A binder for the bacterial ribosomal silencing factor RsfS must cover a chemically mixed site, where aliphatic and aromatic side chains lie among charged and hydroxyl groups. Burying the greasy parts is favorable, but any polar group cut off from water needs a new partner.

The target sequence: MVLTARDKAEFFCRIADAKKVSDIVVLEVKGLTPIADYFVLGTCENALHIEAVAEEMELRAKHDLGIIVRRSGEARSNWVVLDADEVLVHLFNPDLRDYYDLETLWAAAPRSAWIEGALRAETFV

The starting design, a 65-residue minibinder with two helices: RNMTFDELYDLAAEIYAYIIDGKIKGYDALFKAGKISKAEYKRRVKALEEAKQEMHDIYERRKQQ

Modelled complex:
């Protein structure tokens, strides 16, 4: 089965939501960088929460999608990136989410928020 | 153990460099297997190397502020 990059991003959003990750956001970075098509951003409470979410995403990606996710960063550093080829999932604690501020860095990217079980495109505020 | 601001910027640069290097290794393997042309290989790797330098420069500038 061939998943779209967006389907893959939504797969990770669903896992994040089920694991109580907050402020789940998807940035469409295709055309802005060759690194990925989508960034998924999520805020975890602490390093233990980051590790639990990262492990579940790695496990579910392998079992449900047949994908091997590569991890960069460490949960104890409060920032982990999971590389699923077209999708990079960024898990932070609250302080590092605010500090790195990827949403401002990638302000040109169309942004969608995961709200009530679905991605909702955000308009200009 | 708390990281300094300089260590946080170095971490960000390292995280993306690791990811980008992994993607380059993937293109190396495809090229060696004959699955992409030499021209496509060079184009993809050049774009990724430029992205790596851009990310490094972004975080180096933030360290200086």
């Amino acid at each position: 089965m061939v998943l779209t990059a967006r389907d893959k991003a939504e797969f990770f959003c669903r896992i994040a939501d089920a694991k109580k990750v907050s402020d789940i956001v998807v940035l469409e970075v295709k055309g802005l960088t060759p690194i990925a098509d989508y960034f998924v951003l999520g805020t975890c409470e602490n390093a233990l929460h980051i590790e639990a979410v990262a492990e579940e995403m790695e496990l579910r990606a392998k079992h449900d999608l047949g994908i091997i996710v590569r991890r960069s960063g460490e949960a104890r550093s409060n920032w982990v990136v999971l590389d699923a080829d077209e999708v990079l999932v960024h898990l932070f604690n609250p302080d590092l989410r605010d500090y790195y501020d990827l949403e401002t860095l990638w302000a040109a990217a169309p942004r969608s928020a995961w709200i009530e079980g679905a991605l909702r495109a955000e308009t200009f505020v | 153990r708390n990281m300094t601001f300089d260590e946080l910027y170095d971490l960000a640069a390292e995280i993306y460099a690791y990811i980008i290097d992994g993607k380059i290794k993937g293109y190396d393997a495809l090229f060696k297997a004959g699955k992409i042309s030499k021209a496509e290989y060079k184009r993809r790797v050049k774009a990724l190397e430029e992205a790596k330098q851009e990310m490094h420069d972004i975080y180096e500038r933030r360290k200086q502020q």

Every structure and effect described here comes from computational prediction, not measurement. Edited residues belong to the binder, and the partners they touch belong to the target.

Problem. Phe5, in the first helix, rests against the target's Tyr99. Does proline in place of Phe5 make the association less stable?

Solution. No, the predicted association becomes more stable, and this design becomes the running best. Proline only grazes Tyr99, so contacts do not explain the gain; it may simply suit the start of a helix.

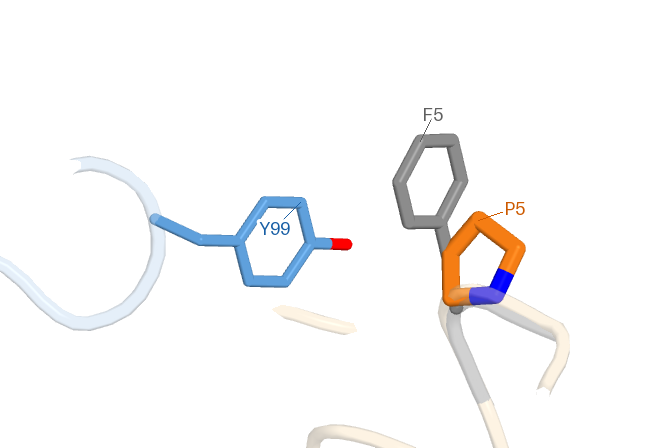
Proline (orange) in place of Phe5 (gray), beside the target's Tyr99 (blue). These views use one predicted model apiece and draw its polar contacts as dashes; the discussion ignores those that don't recur across predictions.

Problem. Tyr59, in the second helix, only brushes Tyr100, Leu102 and Leu105. Is alanine in place of Tyr59 bad news for binding?

Solution. Yes, predicted binding suffers greatly. Alanine makes no lasting target contact, although the binder's Tyr16 now meets the target's Ile35. The lost ring may have supported the binder's fold or sheltered the interface edge.

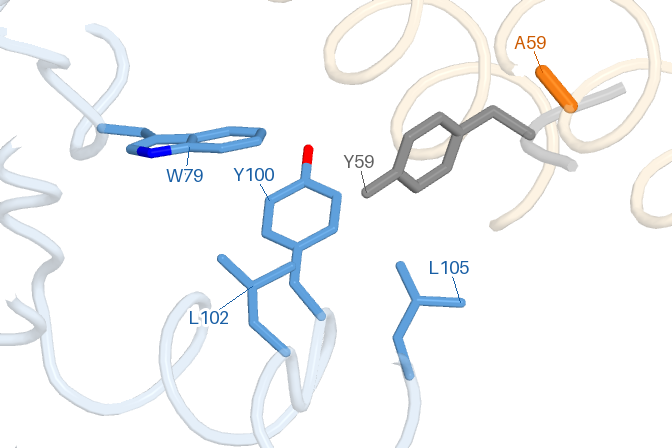
Alanine in place of Tyr59, with the target's Tyr100, Leu102 and Leu105.

Problem. In the first helix, Tyr16 lies against Trp79 and hydrogen-bonds to His90. Lys23 leans on Ile35, forms a salt bridge with Asp83 and hydrogen-bonds to the backbones of Ile35 and Asp85. Are phenylalanine in place of Tyr16 and glutamine in place of Lys23 likely to hurt the interaction?

Solution. Yes, they are predicted to hurt it badly. No reliable bound arrangement emerges. Losing the charge or the hydroxyl could be responsible, and this design cannot separate them.

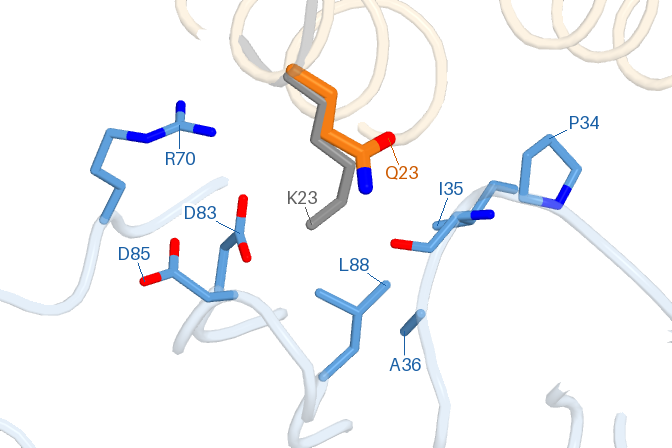
Glutamine in place of Lys23, laid onto the earlier pose near the target's Ile35, Asp83 and Asp85.

Problem. Pro5 hardly reaches Tyr99. Does tryptophan in place of Pro5 make the association less stable?

Solution. Yes, the modelled association becomes less stable, so proline stays. Tryptophan presses against Tyr99 as phenylalanine did, yet both trail proline, suggesting that backbone shape matters more here than aromatic contact.

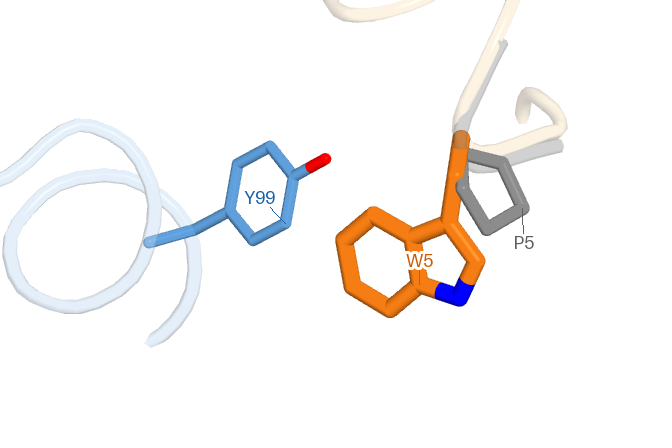
Tryptophan in place of Pro5, beside the target's Tyr99.

Problem. Ala12, in the first helix, nestles against Trp79 and Tyr100. Is isoleucine in place of Ala12 bad news for binding?

Solution. Yes, computed binding drops sharply. Isoleucine touches the same rings, but the binder's Ile15 loses its backbone hydrogen bond to the target's Ser72. The branched side chain probably crowds a tight space and shifts the helix.

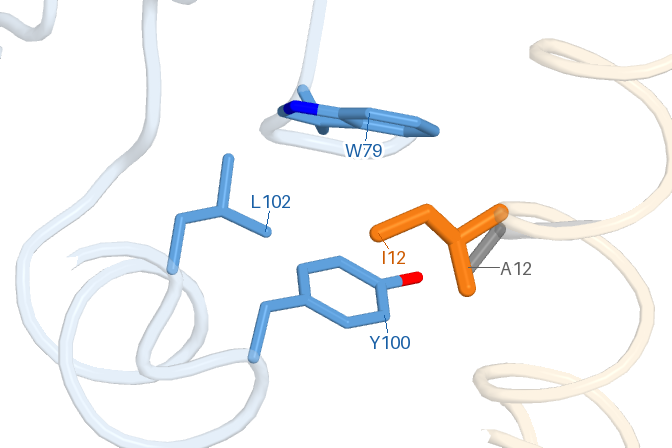
Isoleucine in place of Ala12, with the target's Trp79 and Tyr100.

Problem. Ala12 sits against Trp79 and Tyr100, while Glu50, in the second helix, has no consistent partner. Are glycine in place of Ala12 and lysine in place of Glu50 likely to hurt the interaction?

Solution. Yes, they are expected to hurt it. Glycine scarcely reaches either ring, and the binder's Tyr16 loses its bond to His90, though new contacts form elsewhere. Lost methyl packing and a floppier helix are plausible causes, but the charge reversal may contribute.

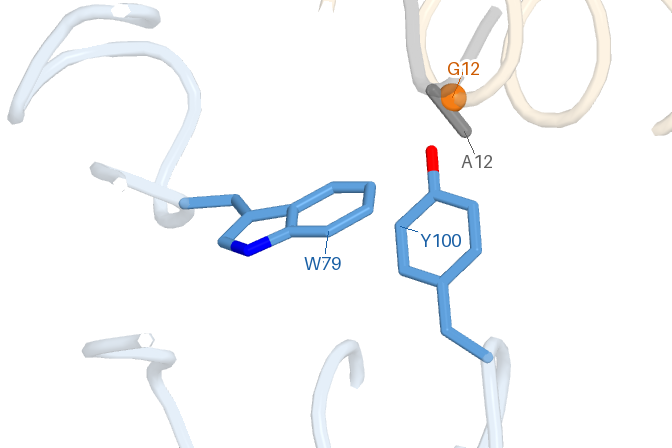
Glycine in place of Ala12, with the target's Trp79 and Tyr100.

Problem. Ile19, in the first helix, covers Ser72, Val81 and Leu88 on the target's strands. Does valine in place of Ile19 make the association less stable?

Solution. No, predicted stability is about the same, and the running best keeps isoleucine. Valine retains only Leu88, so the extra reach seems dispensable.

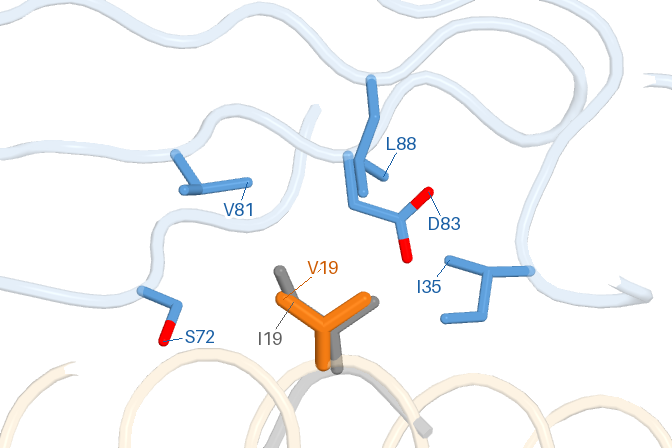
Valine in place of Ile19, with the target's Ser72, Val81 and Leu88.

Problem. Arg62, late in the second helix, hydrogen-bonds to the backbone of Tyr100. Is lysine in place of Arg62 bad news for binding?

Solution. No, good news: predicted binding rises greatly, and the edit is carried forward. Lysine has no steady partner, while the binder's Met55 now meets the target's Ile35. Releasing the arginine may let the helix settle better, though the contacts hardly explain so large a gain.

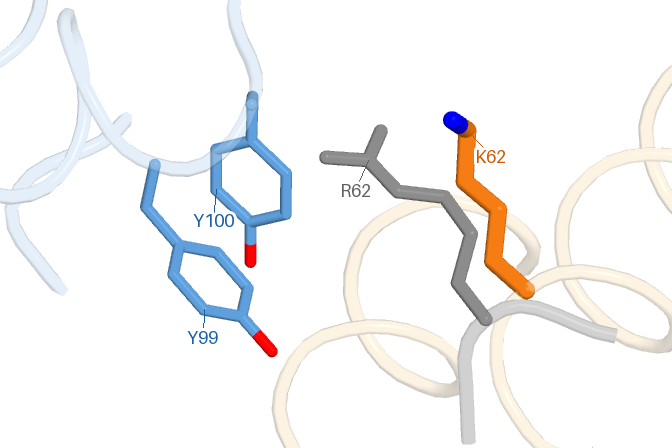
Lysine in place of Arg62, with the target's Tyr99 and Tyr100.

Problem. Lys23 pairs with Asp83 and bonds to the loop backbones at Ile35 and Asp85. Is glutamate in place of Lys23 likely to hurt the interaction?

Solution. Yes, the predicted harm is severe. The binder can no longer be placed with confidence. A carboxylate cannot donate lysine's hydrogen bonds and is probably repelled by the aspartates.

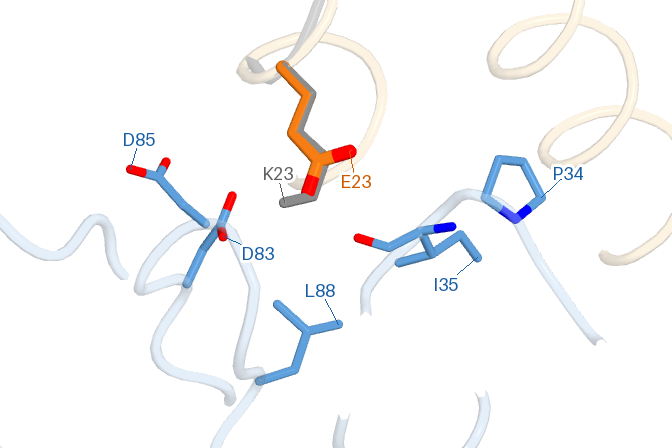
Glutamate in place of Lys23, laid onto the earlier pose near the target's Ile35, Asp83 and Asp85.

Problem. Leu8, in the first helix, lies against Tyr99 and Tyr100, with a backbone hydrogen bond to the latter; Tyr16 engages Trp79 and His90. Do histidine in place of Leu8 and phenylalanine in place of Tyr16 make the association less stable?

Solution. Yes, the computed association becomes far less stable. Histidine touches Leu96 and both tyrosines, hydrogen-bonding to Tyr100. Phenylalanine contacts Ile35, Trp79, His90 and Leu102 but cannot hydrogen-bond. The binder's Ile15 and Ile19 lose their links to Ser72 and Asp83, respectively. Burying polar histidine may be costly, but neither edit is isolated.

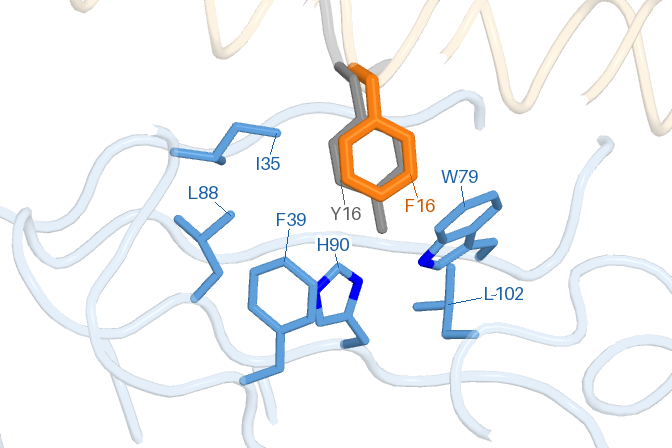
Phenylalanine in place of Tyr16, with the target's Ile35, Trp79, His90 and Leu102.

Problem. Ile58, in the second helix, rests on Leu105. Is threonine in place of Ile58 bad news for binding?

Solution. No, the prediction is neutral news, and isoleucine stays. Threonine only skims Leu105, and the binder's Met55 leaves the target's Ile35, suggesting that neither contact contributes much.

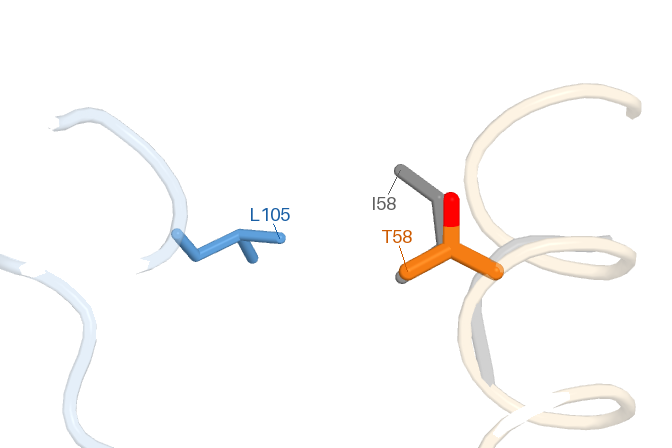
Threonine in place of Ile58, beside the target's Leu105.

Problem. Tyr18, in the first helix, lies over Ser72, while Lys23 holds Ile35, Asp83 and Asp85. Are aspartate in place of Tyr18 and leucine in place of Lys23 likely to hurt the interaction?

Solution. Yes, they are expected to hurt it greatly. The modelled complex is too uncertain to read contacts from. Every design lacking Lys23 shares this result, which points to the lysine without proving the aspartate harmless.

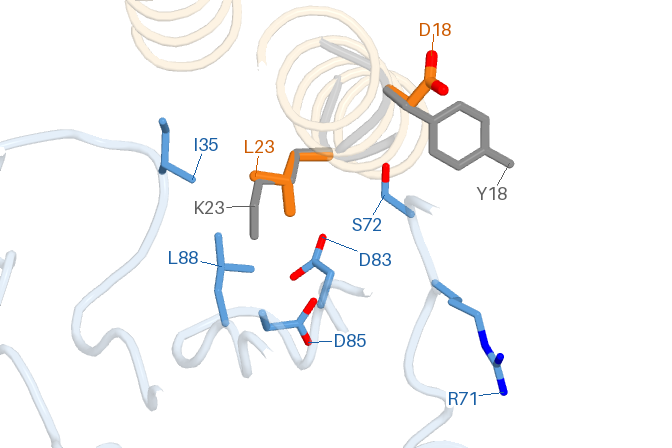
Aspartate in place of Tyr18 and leucine in place of Lys23, laid onto the earlier pose near the target's Ser72 and Asp83.

Problem. Ile58 has Leu105 as its partner. Does tryptophan in place of Ile58 make the association less stable?

Solution. Yes, the predicted association becomes much less stable. Tryptophan touches Asp101 and Leu105, and the binder's Lys62 gains a salt bridge to Asp101. Meanwhile its Met55 moves from the target's Ile35 to Leu105, and its Ile19 leaves Asp83. Since smaller threonine is tolerated, bulk probably disturbs the binder's seating.

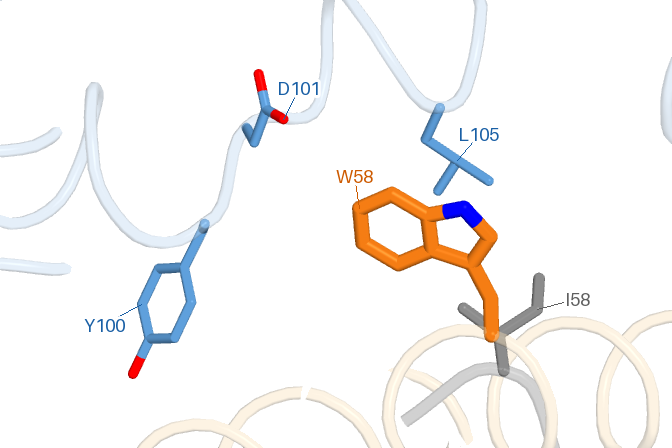
Tryptophan in place of Ile58, with the target's Asp101 and Leu105.

Problem. Tyr18 touches Ser72, and Ile19 touches Ser72, Val81, Asp83 and Leu88. Are aspartate in place of Tyr18 and valine in place of Ile19 bad news for binding?

Solution. No, good news: modelled binding rises, and both edits join the running best. Aspartate touches and hydrogen-bonds to Ser72, while valine keeps Val81 and Leu88. The binder's Ile15 loses its bond to Ser72, and its Tyr16 trades the His90 bond for contact with Ile35. Valine alone is neutral in an earlier design, so the aspartate's bond may help, but the gain belongs to the pair.

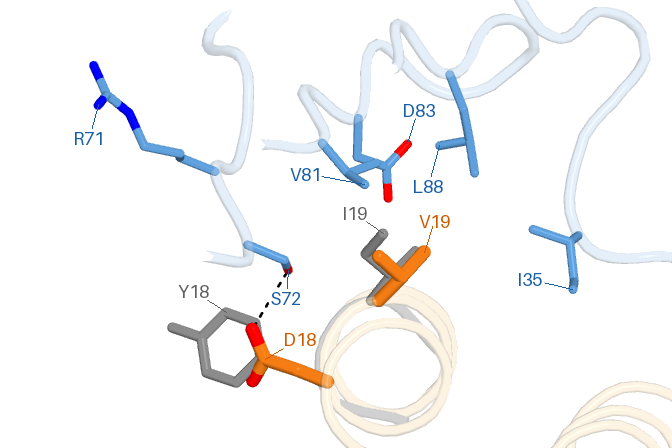
Aspartate in place of Tyr18 and valine in place of Ile19, with the target's Ser72, Val81 and Leu88.

Problem. Asp18 hydrogen-bonds to Ser72. Is leucine in place of Asp18 likely to hurt the interaction?

Solution. Yes, it is predicted to hurt, so aspartate stays. Leucine is similar in shape but nonpolar, and it hardly meets Ser72, supporting the idea that this spot prefers a hydrogen-bonding partner.

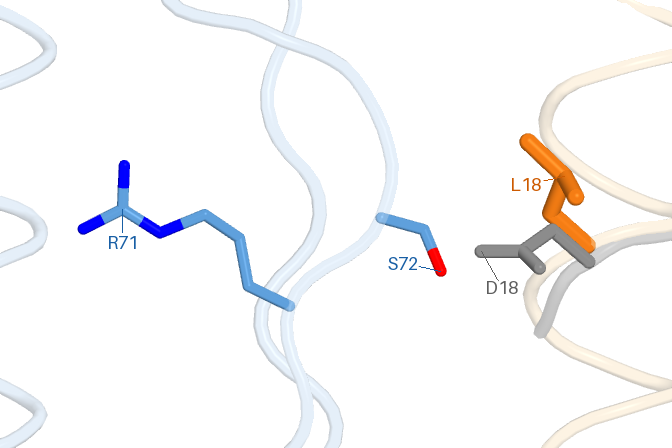
Leucine in place of Asp18, with the target's Arg71 and Ser72.

Problem. Tyr27, in the first helix, makes no sustained target contact. Does valine in place of Tyr27 make the association less stable?

Solution. No, computed stability is about the same, and tyrosine stays. Valine finds no partner either, presumably because the position lies outside the interface.

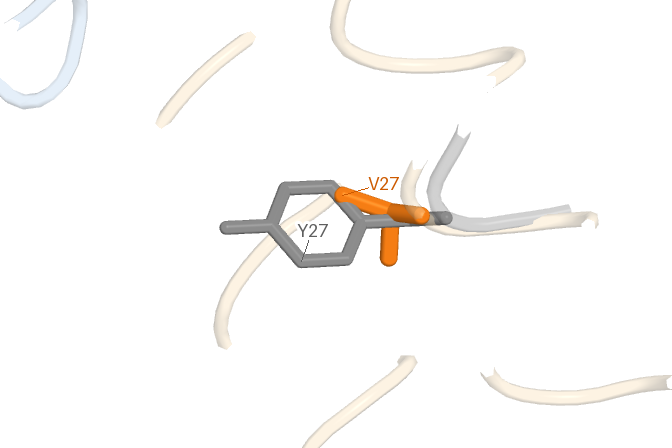
Valine in place of Tyr27, with no target residue close enough to draw.

Problem. Tyr9, in the first helix, both leans on Tyr99 and hydrogen-bonds to it. Is isoleucine in place of Tyr9 bad news for binding?

Solution. Yes, predicted binding suffers. Isoleucine only brushes Tyr99, and the binder's Met55 and Ile58 lose contact with Trp106 and Leu105, respectively. Tyrosine's reach and hydroxyl probably help secure this end of the interface.

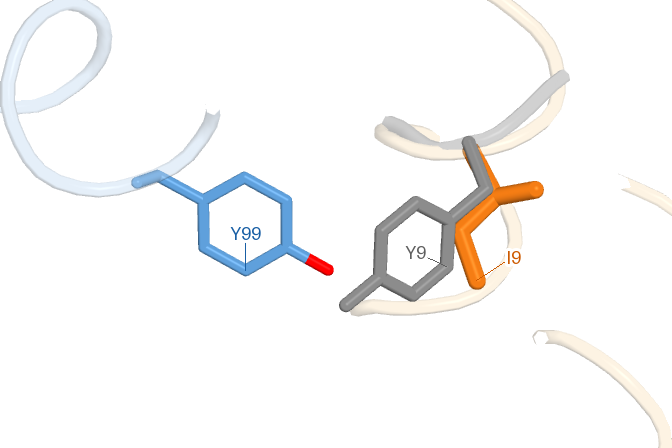
Isoleucine in place of Tyr9, beside the target's Tyr99.

The best design overall carries Pro5, Asp18, Val19 and Lys62. It is predicted to bind far better than the start, with a confidently modelled interface.

Its sequence: RNMTPDELYDLAAEIYADVIDGKIKGYDALFKAGKISKAEYKRRVKALEEAKQEMHDIYERKKQQ

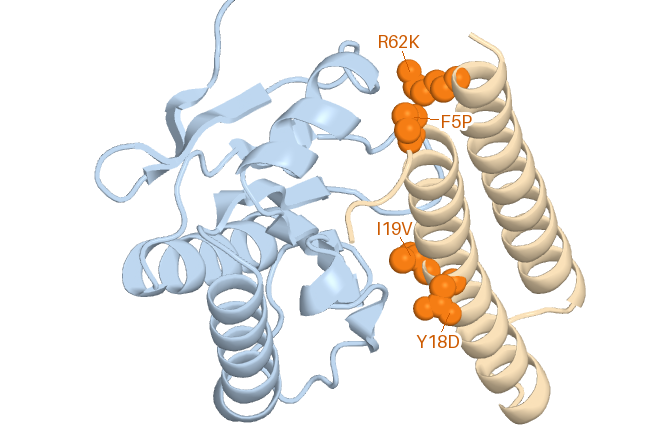
The final complex, with the target pale blue, the binder pale orange and side chains that differ from the start as orange spheres.

The predictions favor an interface carried mainly by the binder's first helix. They call for lysine at 23 facing the target's Asp83 and nearby backbone, alanine at 12 against Trp79 and Tyr100, and tyrosine at 9 against Tyr99. A short hydrogen-bonding side chain at 18 suits Ser72, alongside a modest aliphatic one at 19. The binder's Leu8 and Tyr16 are best kept, though neither is tested alone.

The second helix covers the target's Pro34, Leu105 and Trp106, and fares best with a moderately sized residue at 58, tyrosine at 59 and lysine rather than arginine at 62. Near the start of the chain, proline at 5 is favored over aromatic rings. Above all, the predictions favor avoiding bulk at 12 or 58 and any loss of positive charge at 23.